# Recognition of a Bacterial DUF4019 Domain by a Nanobody

The target is a DUF4019 domain-containing protein from bacteria, a member of a family named for its unknown function.

Target sequence: MKPVLLSLACFGLLNFLPAQAAAPDGVEKAKLAAQHWLALTDRQQYAQSWQQAAGFFKASIPQSTWVKALKTNRAPLGRLKSRQLKFSAFTKTLPKAPKGNYVLLHYRSVFERQANVTETVTTLLDKGGVWRVAGYSIQR

The binder is a nanobody, a single antibody domain that contacts its target mainly through three loops, CDR1, CDR2 and CDR3. Its residues are numbered sequentially along the chain shown.

Starting nanobody sequence: QVQLVESGGGLVQAGGSLRLSCAASGSTGTPLIMGWYRQAPGKQRELVAAISINGLTDYADSVKGRFTLSRDNAKNTVYLQMNSLKPEDTAVYYCNVNIFGPYWGQGTQVTVSS

Folding the sequences together gives this model.
């Protein structure tokens, strides 16, 4: 695998790496971006979590509205006890979003005051080739 | 706006099977995550199973091996096959889809009699 460092199938124009655009490398960068971003929410740095999100995210929700949402929905859960990535998936298309490079990450998380929480982070390869968070939800 | 249409709930004896369906409709295309949560009386809602757009799954430990989640992306429909049902599986089952946030169905009752 790799392949050439990487592989694939065929298309009109071949990159040396396969379909998913160096997908393994992009997915790993997306995981790191999500991890760093989630750490901001764990430290209650909600304004910074907005500031470091993708342009698409910032265009869809004002910072003050976002900070209120996390104070209402994340802060009451208390301290993070554990977070386990259960799966991730790459896609180029999402509903209500421009075509792009997206990685969805599904976590099962345990917080001080709430077990069995599902966290979903959607990341986007944003301007400058940087993976940034484009969506987040907490479900219990 | 996303509408979720659930079906397949009902009453069944322990050891029996049910199949739940949930079709997502509206202007949103193919959901990133579809799945099911359940809530029994007096308990918190819990994840039953979730499936990604690419078919990767996450099952609650209590249902693993008995329940199978699948999806049909062309129909934006998720299916939960529930086998070897137990009285502990009695709950309202809620369809869930995630696009840039969660959408919930109205719930369908599953009752497993002993």
């Amino acid at each position: 695998m790799k392949p050439v460092l990487l592989s694939l199938a065929c298309f009109g124009l071949l990159n040396f790496l396969p379909a998913q655009a160096a997908a393994p490398d992009g997915v790993e960068k997306a995981k790191l971006a999500a991890q760093h971003w989630l750490a901001l929410t764990d430290r209650q740095q909600y304004a910074q979590s907005w500031q470091q999100a993708a342009g698409f995210f910032k265009a869809s929700i004002p910072q003050s509205t976002w900070v209120k949402a996390l104070k209402t929905n994340r802060a009451p859960l208390g301290r993070l006890k554990s977070r386990q990535l259960k799966f991730s998936a790459f896609t180029k298309t999402l509903p209500k979003a421009p075509k792009g490079n997206y990685v969805l990450l599904h976590y099962r998380s345990v917080f001080e005051r709430q077990a069995n929480v599902t966290e979903t982070v959607t990341t986007l390869l944003d301007k400058g080739g940087v993976w940034r968070v484009a969506g987040y939800s907490i479900q219990r | 706006q996303v509408q979720l249409v659930e079906s397949g709930g009902g009453l069944v004896q322990a050891g029996g099977s049910l199949r739940l369906s949930c079709a997502a409709s509206g202007s949103t295309g193919t959901p990133l995550i579809m799945g099911w949560y359940r809530q029994a009386p007096g308990k918190q809602r819990e994840l039953v199973a979730a499936i990604s757009i690419n078919g990767l799954t996450d099952y609650a430990d209590s249902v693993k091996g008995r329940f199978t989640l699948s999806r049909d992306n062309a129909k934006n429909t998720v299916y939960l096959q529930m086998n070897s049902l137990k009285p502990e599986d009695t709950a309202v089952y809620y369809c869930n889809v995630n696009i840039f946030g969660p959408y919930w169905g109205q719930g369908t009752q599953v009752t497993v009699s002993s």

The site lay mostly on target strands and mixed several chemistries. Target F87, L94 and L104 offered greasy surface, K86 and R108 carried positive charge, and T120, S137 and Q139 were polar. In the starting design, CDR1 residues L32 and I33 lay against the greasy part. CDR2 residue D58 formed salt bridges with K86 and R108, while S52 and L56 touched F87. In CDR3, F100 sat among F56, L94, A97, T122 and A134, and N98 hydrogen-bonded to S137 and Q139.

Every structure and every outcome here was computed, not measured in a laboratory. Each variant was compared with the reference, meaning the best design up to that point; a variant that did better became the new reference.

## 1. S27Y/S52L

The variant paired S27Y in CDR1 with S52L in CDR2, and was a poorer predicted binder than the starting design, which remained the reference. S27 had only grazed target K96, whereas S52 rested on F87. The variant's placement on the target could not be modelled reliably, so its new contacts are unknown. The greasier S52L might have been expected to suit F87, but the two mutations cannot be separated.

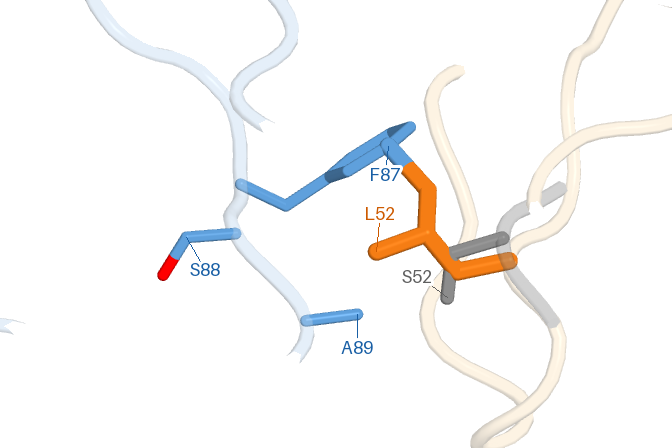
Close-up of S52L, with the old side chain in gray, the new one in orange and target residues F87, S88 and A89 in blue. Only one of the repeated predictions is pictured each time, with dashes for its possible hydrogen bonds; only those that persist from model to model count as bonds in the text.

## 2. T30L/I51F

T30L in CDR1 and I51F in CDR2 were computed to be highly unfavorable together, and the reference stood. Before the change, T30 made no lasting contact with the target and I51 only brushed F87. Neither role accounts for so large a loss. The extra bulk of both new side chains may have disturbed the loops, but no dependable pose was available to test this.

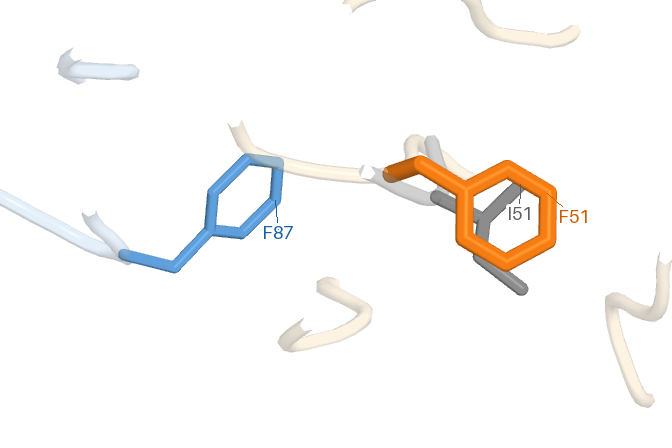
Close-up of I51F, with the variant laid onto the earlier design's pose and target residue F87 shown.

## 3. L32T/S52T

With L32T in CDR1 and S52T in CDR2, predicted binding was greatly reduced; the reference was kept. L32 had lain against target T91, L94 and L104, and S52 against F87. Threonine is smaller and more polar than leucine, so L32T probably gave up greasy contact. The share owed to S52T remains unknown, and the variant's pose was too uncertain to show what replaced the old contacts.

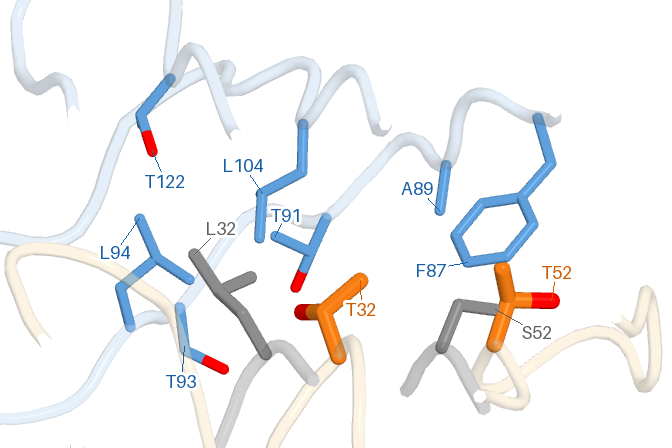
Close-up of L32T and S52T, with target residues F87, A89, T91, T93, L94, L104 and T122.

## 4. T57R

The single CDR2 mutation T57R left predicted binding essentially unchanged, and the reference was retained. T57 had only skimmed target F87, and R57 found no stable partner. The position apparently contributed little, so a long, charged side chain could be accommodated there without evident gain or harm.

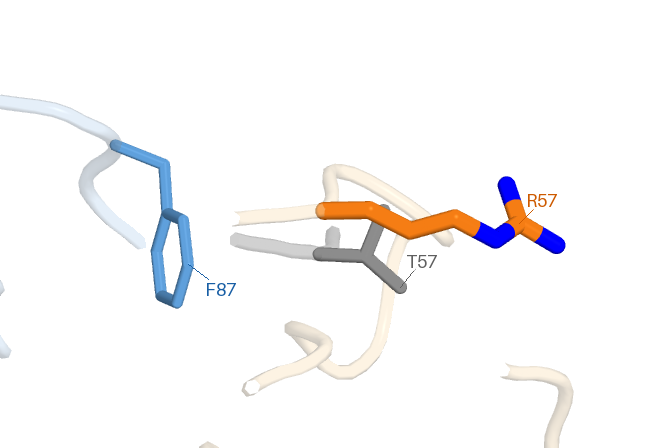
Close-up of T57R beside target residue F87.

## 5. S52Y/F100L

This variant joined S52Y in CDR2 to F100L in CDR3 and was a far poorer predicted binder, leaving the reference in place. F100 had been surrounded by target F56, L94, A97, T122 and A134, while S52 touched F87. Leucine is greasy but smaller than phenylalanine and not aromatic, so it may have filled the F100 site less well. S52Y could equally have contributed, and the modelled placement was not trustworthy.

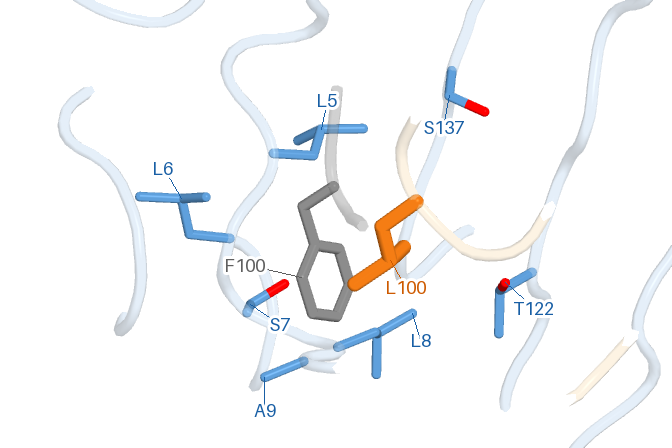
Close-up of F100L, with target residues L5, L6, S7, L8, A9, T122 and S137.

## 6. N98F/P102D

Two CDR3 mutations, N98F and P102D, together improved predicted binding, and the variant became the new reference. N98 had touched target T120 and hydrogen-bonded to S137 and Q139. F98 instead lay on L104 and T120, while D102 formed hydrogen bonds to S137 and Q139, where P102 had only touched Q139. F100 lost its contacts with L94, A97 and T122. A polar D102 may have compensated for the hydrogen bonds lost with N98, though the pair does not reveal which mutation helped.

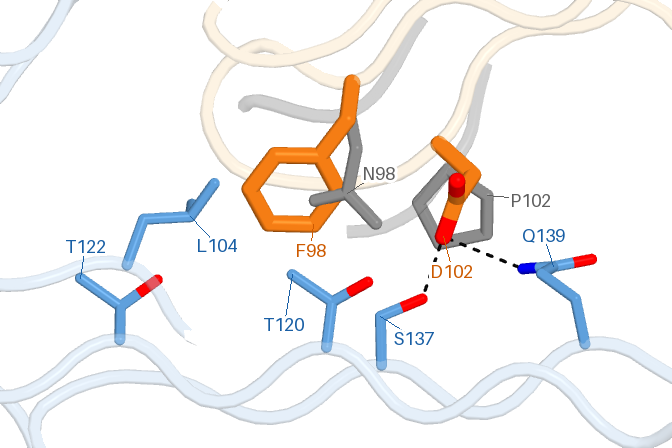
Close-up of N98F and P102D, with target residues L104, T120, T122, S137 and Q139.

## 7. D58L/I99L

D58L in CDR2 and I99L in CDR3 sharply reduced predicted binding, so the reference did not change. D58 had paired its negative charge with target K86 and R108 and hydrogen-bonded to H106; I99 had rested on P95. Leucine cannot form those salt bridges, a likely source of loss. I99L was the milder chemical change, but its effect was not isolated, and the new pose was unreliable.

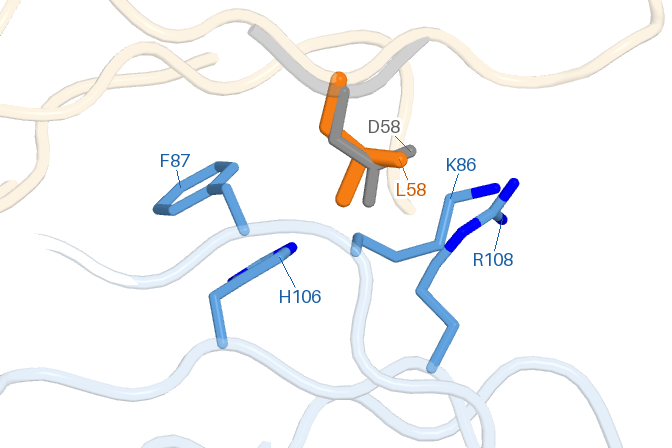
Close-up of D58L, with the variant laid onto the earlier design's pose and target residues K86, F87, H106 and R108.

## 8. N54W

N54W, a lone CDR2 mutation, was computed to be strongly unfavorable, and the reference was unchanged. N54 had just grazed target A89 and F90. W54 lay firmly against A89, F90 and T91, and F100 regained contact with L94. These contacts look like gains and do not explain the poorer outcome. Tryptophan's bulk may have carried a cost that a list of contacts does not show.

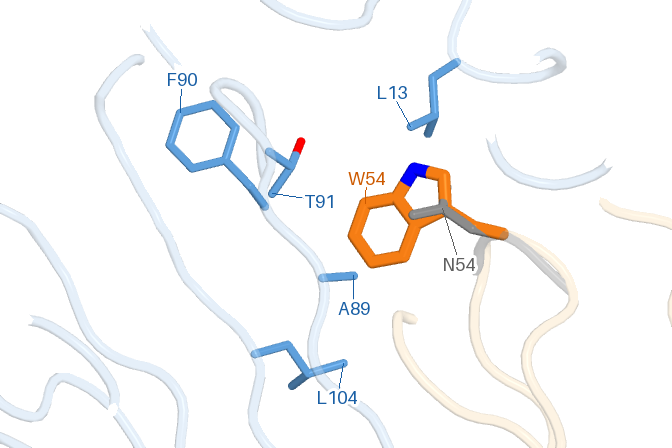
Close-up of N54W, with the old binder laid onto the new pose and target residues L13, A89, F90, T91 and L104.

## 9. S52P/D58E

The CDR2 pair S52P and D58E made a much poorer predicted binder; the reference held. S52 had touched target F87, and D58 had engaged K86, H106 and R108. Glutamate keeps the negative charge but is longer than aspartate, so charge alone may not have been enough at position 58. Proline, which restricts the backbone, could also have caused the loss. No reliable pose was available to decide between them.

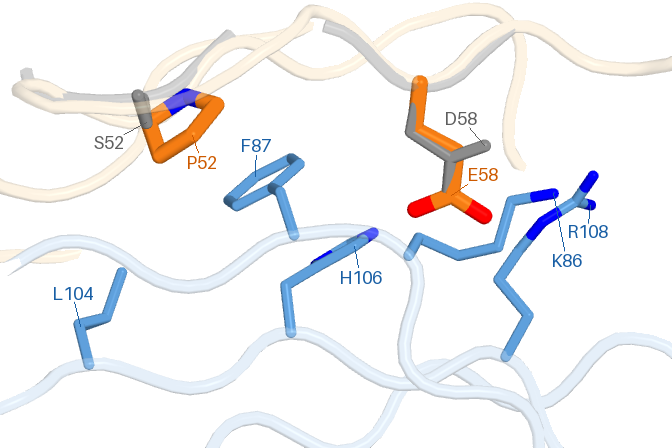
Close-up of S52P and D58E, with the variant laid onto the earlier design's pose and target residues K86, F87, L104, H106 and R108.

## 10. S52Y/Y103T

S52Y in CDR2, combined with Y103T in CDR3, greatly reduced predicted binding, and the reference stayed as it was. S52 had rested on target F87; Y103 had no lasting target contact. The larger Y52 may have been hard to fit, but the modelled placement was too doubtful to confirm it. Y103T could also have acted indirectly, within the nanobody.

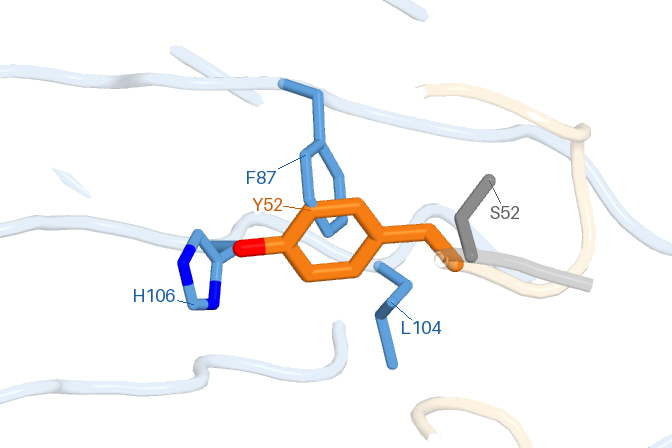
Close-up of S52Y, with the variant laid onto the earlier design's pose and target residues F87, L104 and H106.

## 11. G29R/T30M

Two neighboring CDR1 mutations, G29R and T30M, gave a poorer predicted binder, so the reference was kept. None of the old or new side chains held a stable target contact. The visible differences lay in CDR3: F98 exchanged L104 for H106, and D102 lost its hydrogen bond to S137. The larger CDR1 side chains may have shifted the interface slightly, at the expense of those contacts.

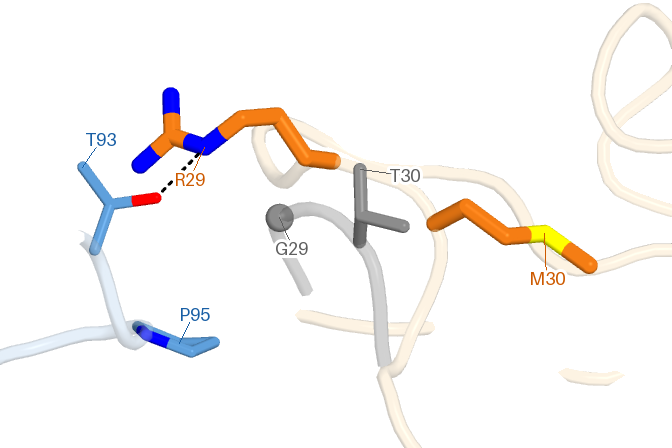
Close-up of G29R and T30M, with target residues T93 and P95.

## 12. S52R/L56T

S52R and L56T, both in CDR2, were computed to be highly unfavorable in combination, and the reference remained. S52 and L56 had both touched target F87. Replacing L56 with the smaller, more polar threonine probably weakened greasy contact there, but S52R may have done as much damage. The variant's pose was not dependable enough to tell.

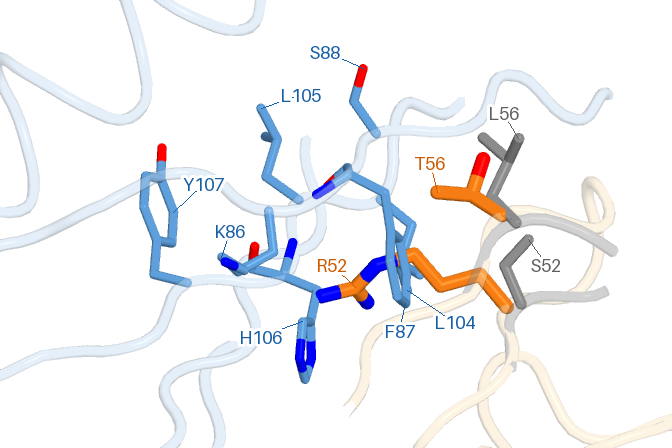
Close-up of S52R and L56T, with the variant laid onto the earlier design's pose and target residues K86, F87, S88, L104, L105, H106 and Y107.

## 13. I33F

The single CDR1 mutation I33F improved predicted binding and was carried forward in a new reference. I33 had touched target F87 and L104. F33 reached both, along with S88, A89, L105, H106 and T120, while F100 recovered contacts with L94, T122 and A134. A hydrogen bond from the Y59 backbone to R108 disappeared. The larger aromatic surface of F33 probably outweighed that loss.

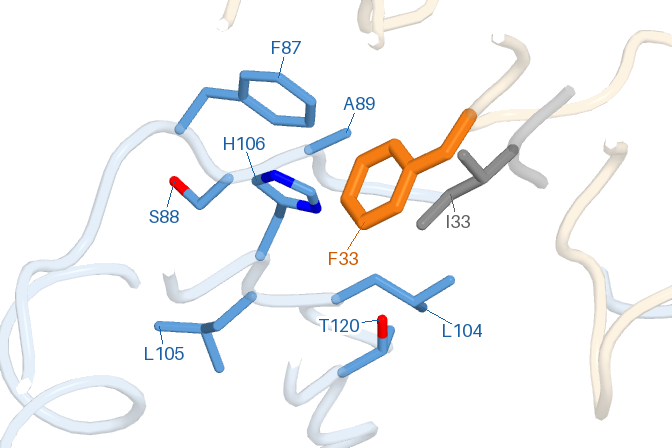
Close-up of I33F, with target residues F87, S88, A89, L104, L105, H106 and T120.

## 14. L32V/T57N

L32V in CDR1 and T57N in CDR2 made a far poorer predicted binder, and the reference survived. L32 had touched target A89, T91 and L104; V32 kept only L104. F33 also lost S88. N57, like T57 before it, merely skimmed F87. The shorter valine probably sacrificed useful greasy contact, although T57N was not tested alone.

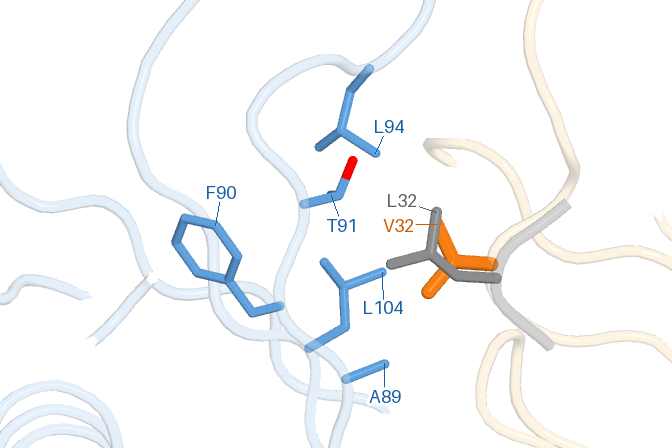
Close-up of L32V, with target residues A89, F90, T91, L94 and L104.

## 15. F100G

F100G, a single CDR3 mutation, caused a large drop in predicted binding, and the reference was unaltered. F100 had contacted target F56, L94, A97, T122 and A134. Glycine has no side chain with which to replace that greasy aromatic surface, the probable reason for the loss. The variant's own pose could not be trusted.

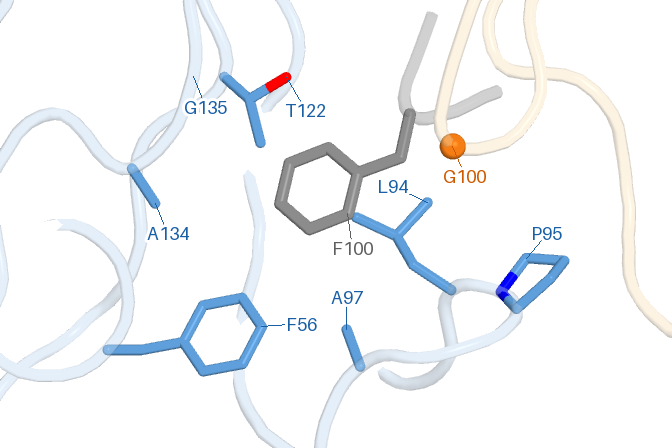
Close-up of F100G, with the variant laid onto the earlier design's pose and target residues F56, L94, P95, A97, T122, A134 and G135.

## 16. Y59T/F98N

Y59T in CDR2 and F98N in CDR3 formed a better predicted binder, which became the reference. F98 had lain against target L104, T120 and S137; N98, the residue of the starting design, kept T120 and hydrogen-bonded to S137. Position 59 only grazed R108 before and after. Polar N98 may have suited S137 better, but a contribution from Y59T cannot be excluded.

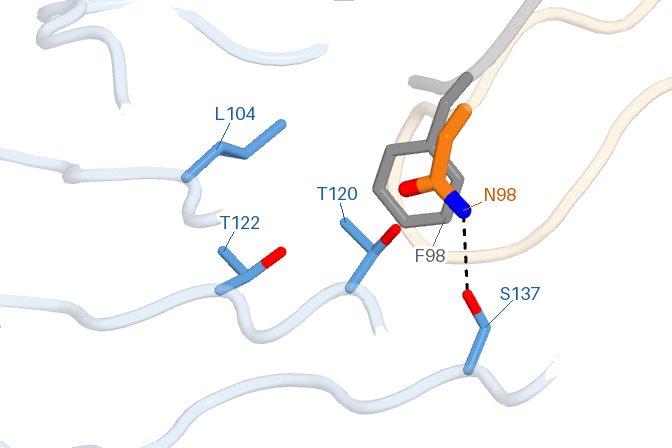
Close-up of F98N, with target residues L104, T120, T122 and S137.

## 17. F33I/N98Y

F33I in CDR1 and N98Y in CDR3 reduced predicted binding, so the reference was not replaced. I33 kept target F87, L104 and H106 but lost the contacts F33 had made with S88, L105 and T120. Y98 touched L104, T120 and S137 and hydrogen-bonded to T122, but no longer to S137. The smaller I33 probably cost greasy surface; the part played by N98Y is unresolved.

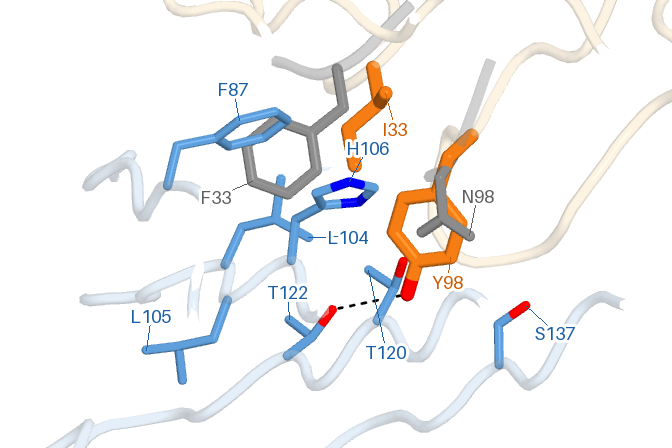
Close-up of F33I and N98Y, with target residues F87, L104, L105, H106, T120, T122 and S137.

## The final design

The best design was therefore the variant from the sixteenth trial. It differed from the starting design by I33F, Y59T and P102D, and was a far better predicted binder.

Final nanobody sequence: QVQLVESGGGLVQAGGSLRLSCAASGSTGTPLFMGWYRQAPGKQRELVAAISINGLTDTADSVKGRFTLSRDNAKNTVYLQMNSLKPEDTAVYYCNVNIFGDYWGQGTQVTVSS

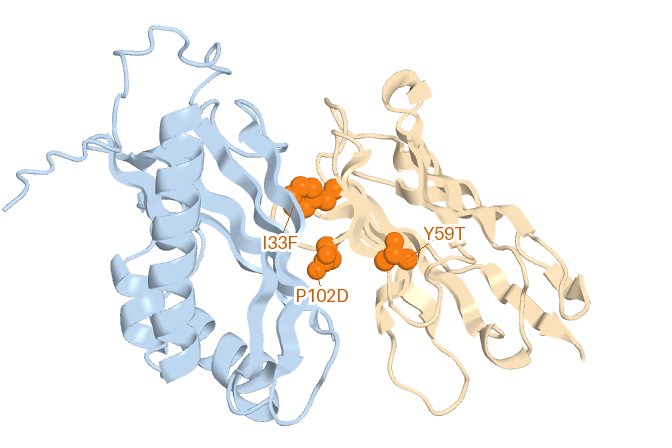
The whole final complex, with the target in pale blue, the binder in pale orange and the side chains that differ from the start as orange spheres.

## What this target wants from a binder

The predictions favor large aromatic side chains at binder positions 33 and 100. I33F helped on its own, placing F33 across target F87, L104 and H106, and F100G alone was severely unfavorable. Leucine at 32 also appears valuable beside A89, T91 and L104, although both of its replacements came with a second mutation.

At position 58, the predictions favor aspartate facing K86, H106 and R108. Both alternatives fared badly, but neither was tested alone. D102 is a promising partner for S137 and Q139, with the same caution. At position 98, asparagine and its hydrogen bond to S137 belong to the best design, yet phenylalanine also appeared in an improved variant, so the preference is tentative.

The predictions advise against bulk at position 54, where N54W failed alone despite added contacts. Serine at 52 is best left in place: every variant that changed it did worse, though always alongside another mutation. Position 57 tolerated arginine without benefit. The broader lesson is to match greasy surface with aromatic size and basic residues with a well-placed acid, and not to treat more contacts as proof of better binding.